# Varying a minibinder against a Thermobacillus post-transcriptional regulator

The binder covers a mostly helical surface on its target, a post-transcriptional regulator from Thermobacillus. A patch of leucine, methionine and valine lies beside polar and charged side chains, and the 67-residue minibinder meets this surface with its first and third helices.

Target sequence: MTEDELNAMIENLCQSKAEEFRMLGYEDVTGRDIWECVSENYHKTGQPPLHRVVNDILSLKVTQFMNYVTLGAYRGMRF

Starting binder: MSKEEQDLAILKLLIDIHRLMIKGKGADTSEVIEILREAQKIAEDNPEFAEVIAKLERQFLNEYLKQ

All structures here are computed, and every effect on binding is a judgment drawn from a predicted interface, with nothing measured. Each variant is compared with the parent sequence, the best design up to that point. Replacements are always in the binder.

## 1. Leucine 11 to proline

Binder Leu11, in the first helix, rests against target Met9 and Val54. With proline here, predicted binding is greatly reduced, and the binder can no longer be placed reliably on the target. Proline lacks the backbone amide hydrogen that a helix needs, so it probably distorts the segment that makes most of the contacts. Leucine stays.

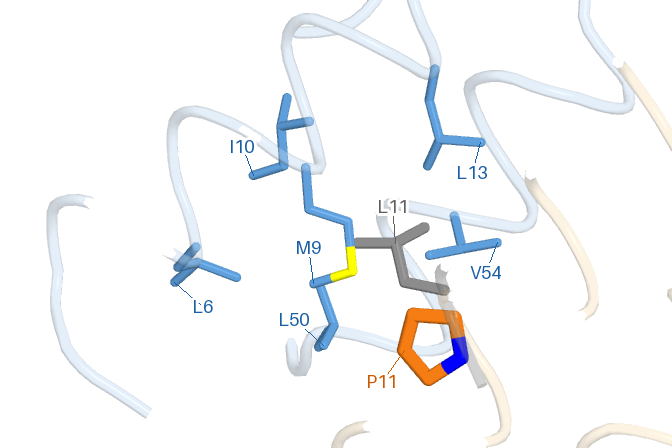
Leucine 11 to proline, with the old side chain in gray, the new one in orange, and target residues including Met9, Leu50 and Val54 in blue. Dashes in these pictures mark polar contacts in a single prediction; the description keeps to bonds found in a majority of the models.

## 2. Isoleucine 22 to leucine

Binder Ile22 lies against target Glu19, Glu20 and Met23. Predicted binding is essentially unchanged by leucine. It reaches the same three residues, with some contacts shifting elsewhere, which suggests that either aliphatic shape serves here. The parent sequence is kept.

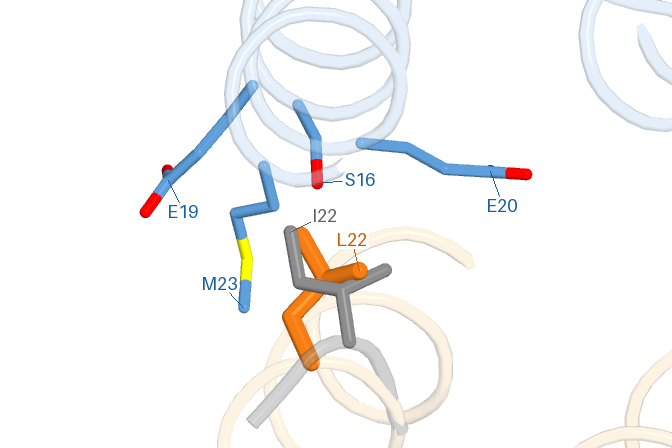
Isoleucine 22 to leucine, beside target Glu19, Glu20 and Met23.

## 3. Histidine 18 to tyrosine, lysine 55 to asparagine

Binder His18, in the first helix, hydrogen-bonds to target Ser16 and Glu20 and contacts Lys17 and Leu58. Binder Lys55, in the third helix, only grazes target Asn55 and Ser59. This variant is expected to be a much weaker binder and is dropped.

Tyr18 keeps the bond to target Glu20 but loses the one to Ser16, and binder Arg19 loses its bond to the backbone of target Asn12. The new asparagine remains peripheral. The longer ring may fit the polar site poorly, although neither replacement is tested alone.

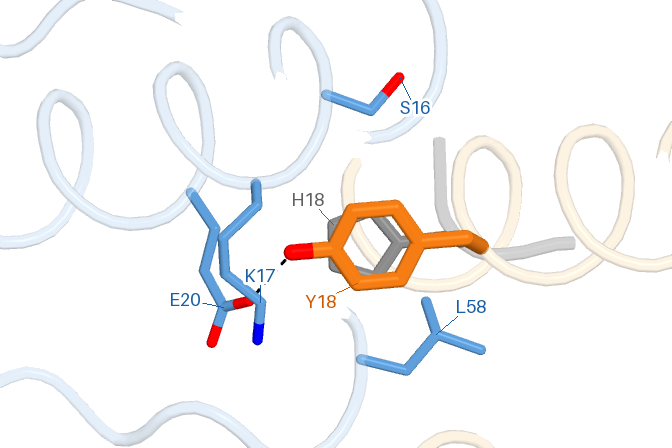
Histidine 18 to tyrosine, among target Ser16, Lys17, Glu20 and Leu58.

## 4. Glutamine 59 to arginine

Binder Gln59, in the third helix, has no lasting contact with the target. Predicted affinity rises with arginine, and this variant becomes the parent sequence.

Arg59 forms a salt bridge with target Glu20. It also comes close to the positive charge of target Lys17, and binder Glu5 loses touch with target Met1, but the new ion pair appears to outweigh these costs.

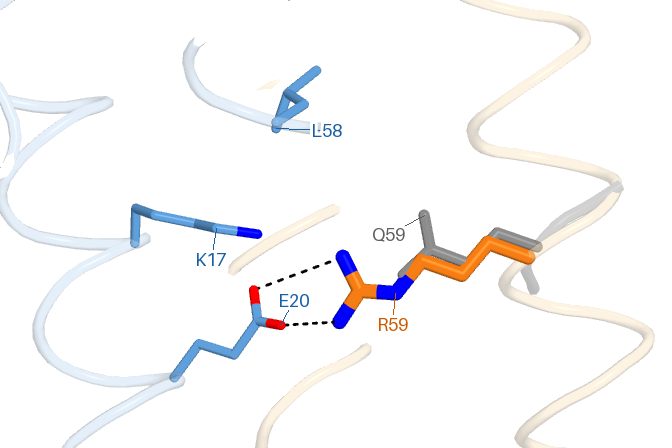
Glutamine 59 to arginine, near target Lys17, Glu20 and Leu58.

## 5. Leucine 8 to methionine, leucine 11 to phenylalanine

In the first helix, binder Leu8 contacts target Glu5 and Leu6, while binder Leu11 contacts target Met9 and Val54. The pair is computed to be favorable, and both replacements are carried forward.

Met8 adds target Met9 to its partners. Phe11 spreads across target Leu6, Met9, Ile10, Leu13, Leu50 and Val54. Elsewhere, binder Arg19 gains a hydrogen bond to target Asn12, and binder Asp7 leaves target Leu50. Fuller coverage of the hydrophobic patch is the likely reason, with the credit belonging to the pair.

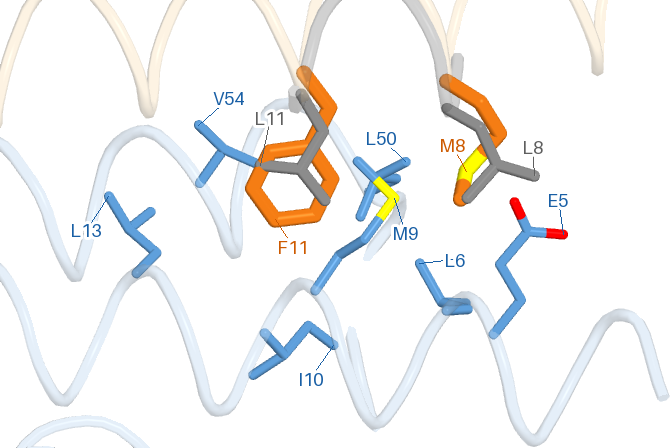
Leucine 11 to phenylalanine and leucine 8 to methionine, with target residues including Leu6, Met9, Leu13 and Val54.

## 6. Phenylalanine 11 to leucine, histidine 18 to threonine

Binder Phe11 covers the hydrophobic patch, and binder His18 links target Ser16 and Glu20. Predicted affinity falls steeply, so both residues stay.

Leu11 reaches only target Met9, Leu50 and Val54. Thr18 bonds to target Ser16 but misses Glu20, Lys17 and Leu58, and binder Arg19 loses its bonds to target Asn12. Shortening both side chains probably weakens the nonpolar and polar parts of the interface together.

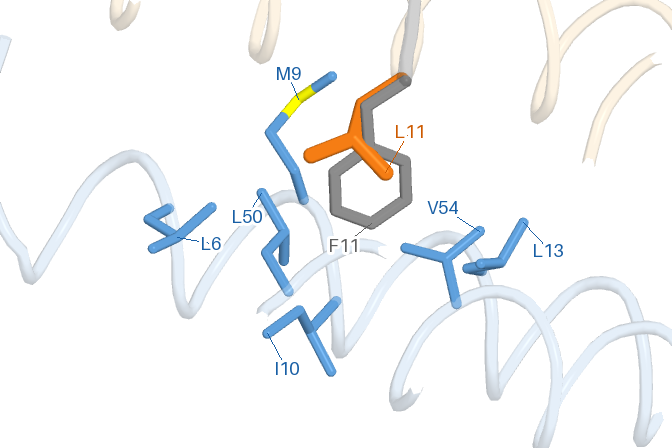
Phenylalanine 11 to leucine, facing target residues including Met9, Leu50 and Val54.

## 7. Arginine 19 to serine, phenylalanine 49 to leucine

Binder Arg19, in the first helix, hydrogen-bonds to target Asn12 and leans on Ser16. Binder Phe49, in the third, sits against target Leu50, His51 and Val54. The combination is computed to be strongly unfavorable and is discarded. No dependable bound arrangement emerges, so contacts cannot show which replacement matters.

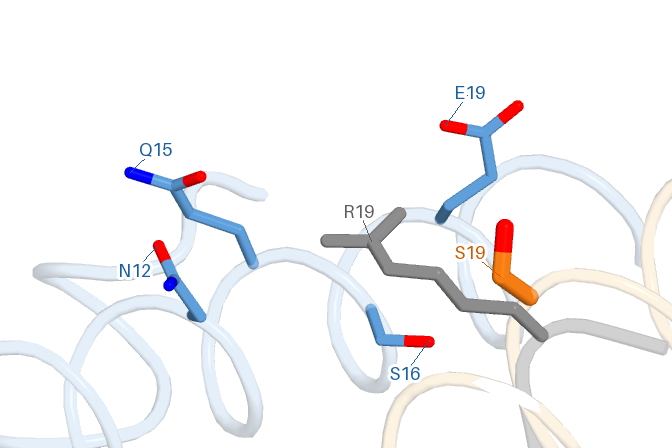
Arginine 19 to serine, near target Asn12, Gln15, Ser16 and Glu19.

## 8. Glutamate 48 to phenylalanine, lysine 55 to arginine

In the third helix, binder Glu48 contacts target His51, and binder Lys55 brushes target Asn55. Predicted binding holds about level. Each new side chain behaves like the old one, so these positions seem to offer little extra surface for a larger group. Neither replacement is kept.

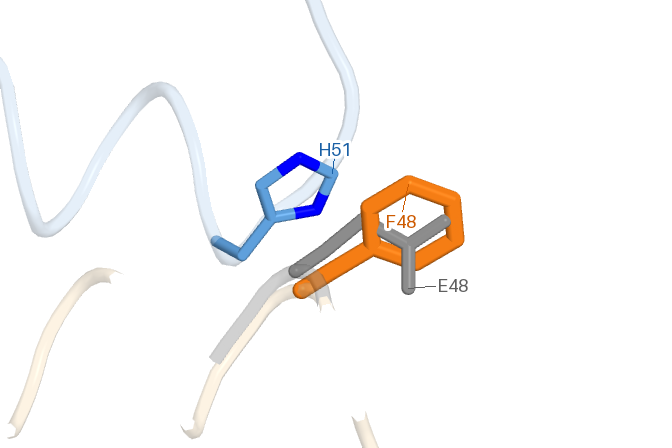
Glutamate 48 to phenylalanine, beside target His51.

## 9. Arginine 19 to serine

Binder Arg19, with its bonds to the side chain and backbone of target Asn12, is now replaced alone. There is no appreciable change in predicted affinity, and the parent sequence stands.

Ser19 hydrogen-bonds to target Ser16 instead, so the Asn12 bonds appear replaceable. By inference, the large loss in variant 7 comes from removing binder Phe49, either by itself or in combination with serine.

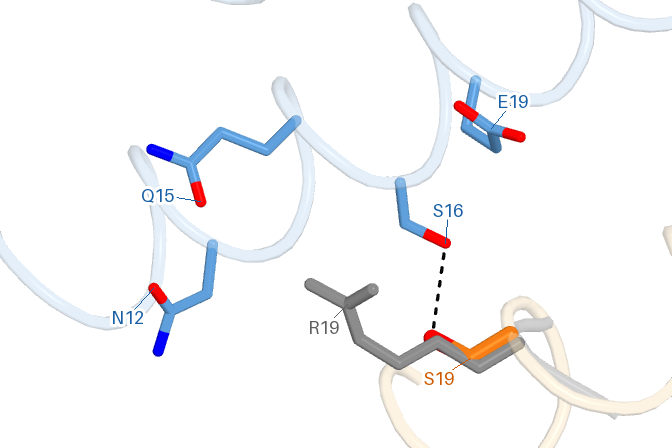
Arginine 19 to serine, shown with target Asn12, Gln15, Ser16 and Glu19.

## 10. Leucine 14 to tyrosine

Binder Leu14, in the first helix, makes only glancing contact with target Val54. Tyrosine is expected to give a far weaker binder, and no well-defined complex is predicted. There may be too little room for a bulky ring with a polar tip: light contact need not mean free space. Leucine is retained.

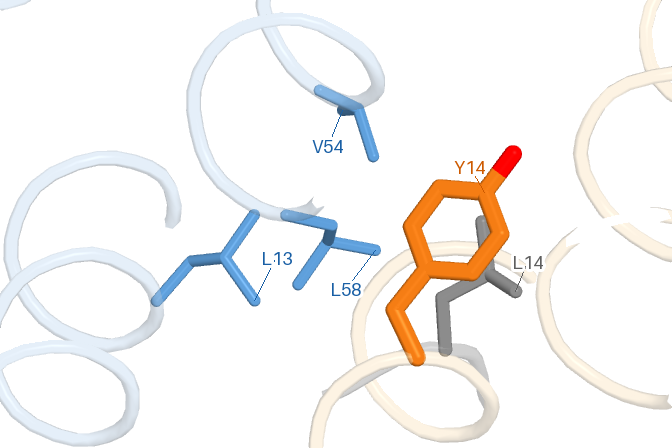
Leucine 14 to tyrosine, near target Leu13, Val54 and Leu58.

## 11. Phenylalanine 11 to leucine, glutamate 48 to glycine

Binder Phe11 spans the hydrophobic patch, and binder Glu48 touches target His51. Predicted binding is about the same, and the variant is not adopted.

Leu11 retreats to target Met9 and Val54, and Gly48 scarcely reaches target His51. Binder Glu4 and Asp7 pick up target Thr2 and Leu50, respectively. Either leucine costs little here or something offsets it. The result also casts suspicion on the His18 replacement in variant 6.

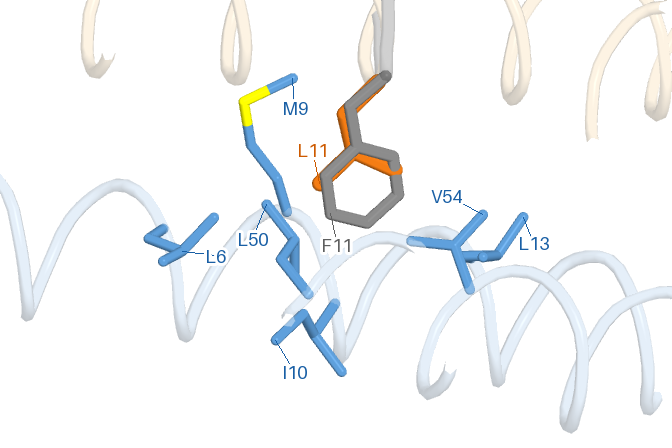
Phenylalanine 11 to leucine, with target residues including Leu6, Met9, Leu13 and Val54.

## 12. Phenylalanine 11 to isoleucine, arginine 19 to lysine

This variant alters binder Phe11 on the hydrophobic patch and binder Arg19 at target Asn12 and Ser16. Predicted affinity falls sharply, leaving the parent sequence in place.

Ile11 contacts only target Met9, Leu50 and Val54, while Lys19 skims Ser16 of the target. Binder Ile15 and Val52 lose target Met9 and His51, respectively. Isoleucine, branched next to the backbone, may seat the helix less well than leucine, and lysine lacks the substitute hydrogen bond that serine makes. The two effects cannot be separated.

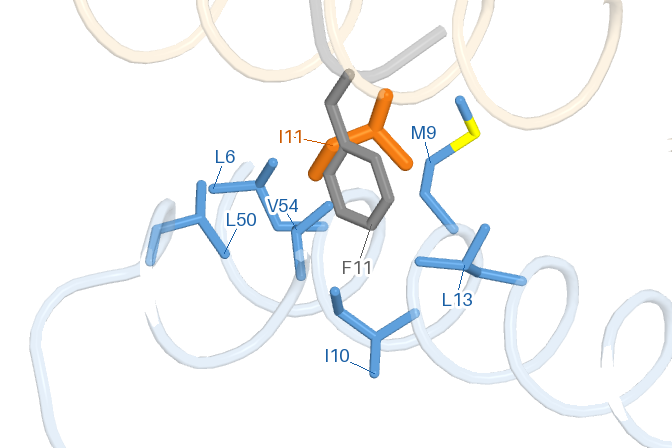
Phenylalanine 11 to isoleucine, facing target residues including Met9, Leu50 and Val54.

## 13. Histidine 18 to tyrosine, lysine 55 to serine

Binder His18 bonds to target Ser16 and Glu20, whereas binder Lys55 hardly meets target Asn55. Predicted binding is reduced, and the variant is set aside.

Tyr18 bonds to target Lys17 and Glu20 and also reaches Leu13, while Ser55 stays marginal. As in variant 3, position 18 loses its bond to target Ser16, and binder Arg19 loses its bond to the target backbone. The repetition suggests that histidine's fit matters more than tyrosine's reach, though position 55 changes both times.

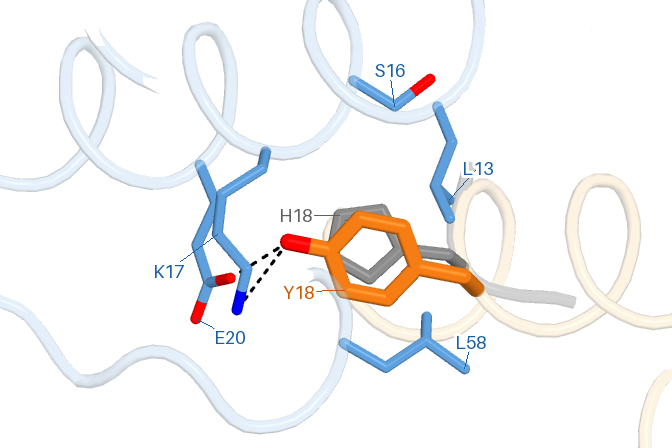
Histidine 18 to tyrosine, among target Leu13, Ser16, Lys17, Glu20 and Leu58.

## 14. Glutamate 4 to serine

Binder Glu4, early in the first helix, has no persistent target partner in the parent sequence. Serine leaves predicted binding effectively unchanged. It touches target Met1, but a contact with a loop at the chain's end is probably worth little. Glutamate stays.

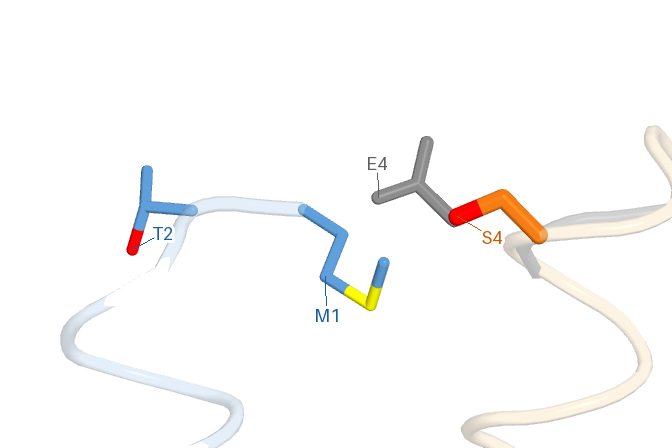
Glutamate 4 to serine, near target Met1 and Thr2.

## 15. Glutamate 48 to leucine, arginine 59 to alanine

Binder Glu48 lies against target His51, and binder Arg59 pairs with target Glu20 near Lys17. These replacements are computed to be unfavorable and are not kept. Leu48 preserves the His51 contact, while Ala59 falls short of the target. Loss of the salt bridge is the likely cause, in agreement with variant 4.

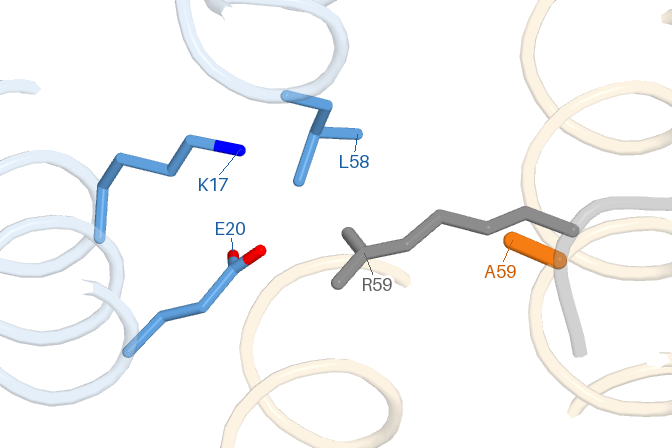
Arginine 59 to alanine, near target Lys17, Glu20 and Leu58.

## 16. Glutamate 48 to glycine, tyrosine 64 to leucine

Binder Glu48 contacts target His51, while binder Tyr64, late in the third helix, has no consistent target contact. Predicted binding is improved, and both replacements enter the parent sequence.

Gly48 only grazes target His51, and Leu64 gains no partner, so the contacts do not explain the gain. Glycine also appears in variant 11, but never alone, and neither replacement can be credited separately.

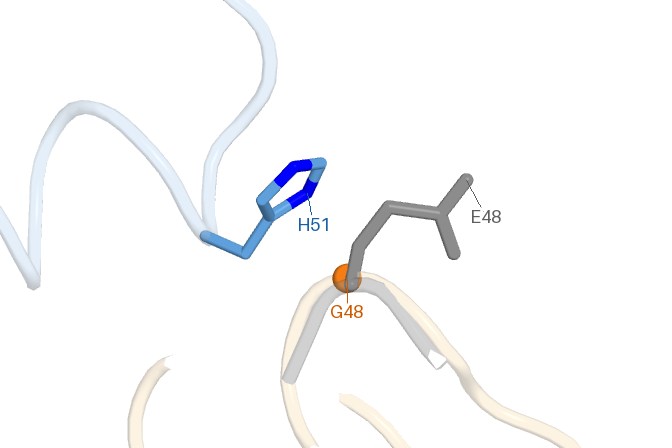
Glutamate 48 to glycine, beside target His51.

## The resulting design

Variant 16 is the best overall and is expected to be a much stronger binder than the starting design. It carries leucine 8 to methionine, leucine 11 to phenylalanine, glutamate 48 to glycine, glutamine 59 to arginine and tyrosine 64 to leucine.

Final binder: MSKEEQDMAIFKLLIDIHRLMIKGKGADTSEVIEILREAQKIAEDNPGFAEVIAKLERRFLNELLKQ

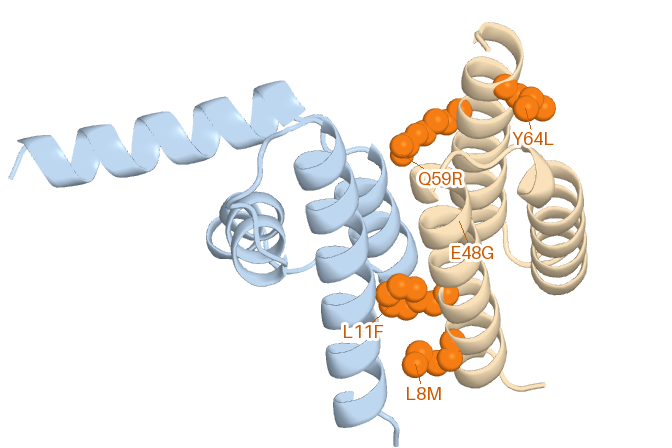
The whole final complex, with the target in pale blue, the binder in pale orange, and side chains that differ from the start as orange spheres.

## What this target wants from a binder

The predictions favor broad nonpolar coverage of target Leu6, Met9, Ile10, Leu13, Leu50 and Val54. Binder Met8 and Phe11, favored as a pair, supply it along with Ile15 and Phe49, although leucine at 11 is tolerated in one combination. On the polar side, they favor histidine at binder position 18, bonding to target Ser16 and Glu20, and arginine at 59, pairing with that same glutamate.

Binder positions 4, 19, 22, 48 and 55 accept at least some replacements. Gly48 with Leu64 is favored for reasons that remain unclear.

The predictions argue against proline at binder position 11 and tyrosine at 14. On the less direct evidence of paired replacements, they also discourage tyrosine or threonine at 18, leucine at 49, alanine at 59, and isoleucine at 11 together with lysine at 19.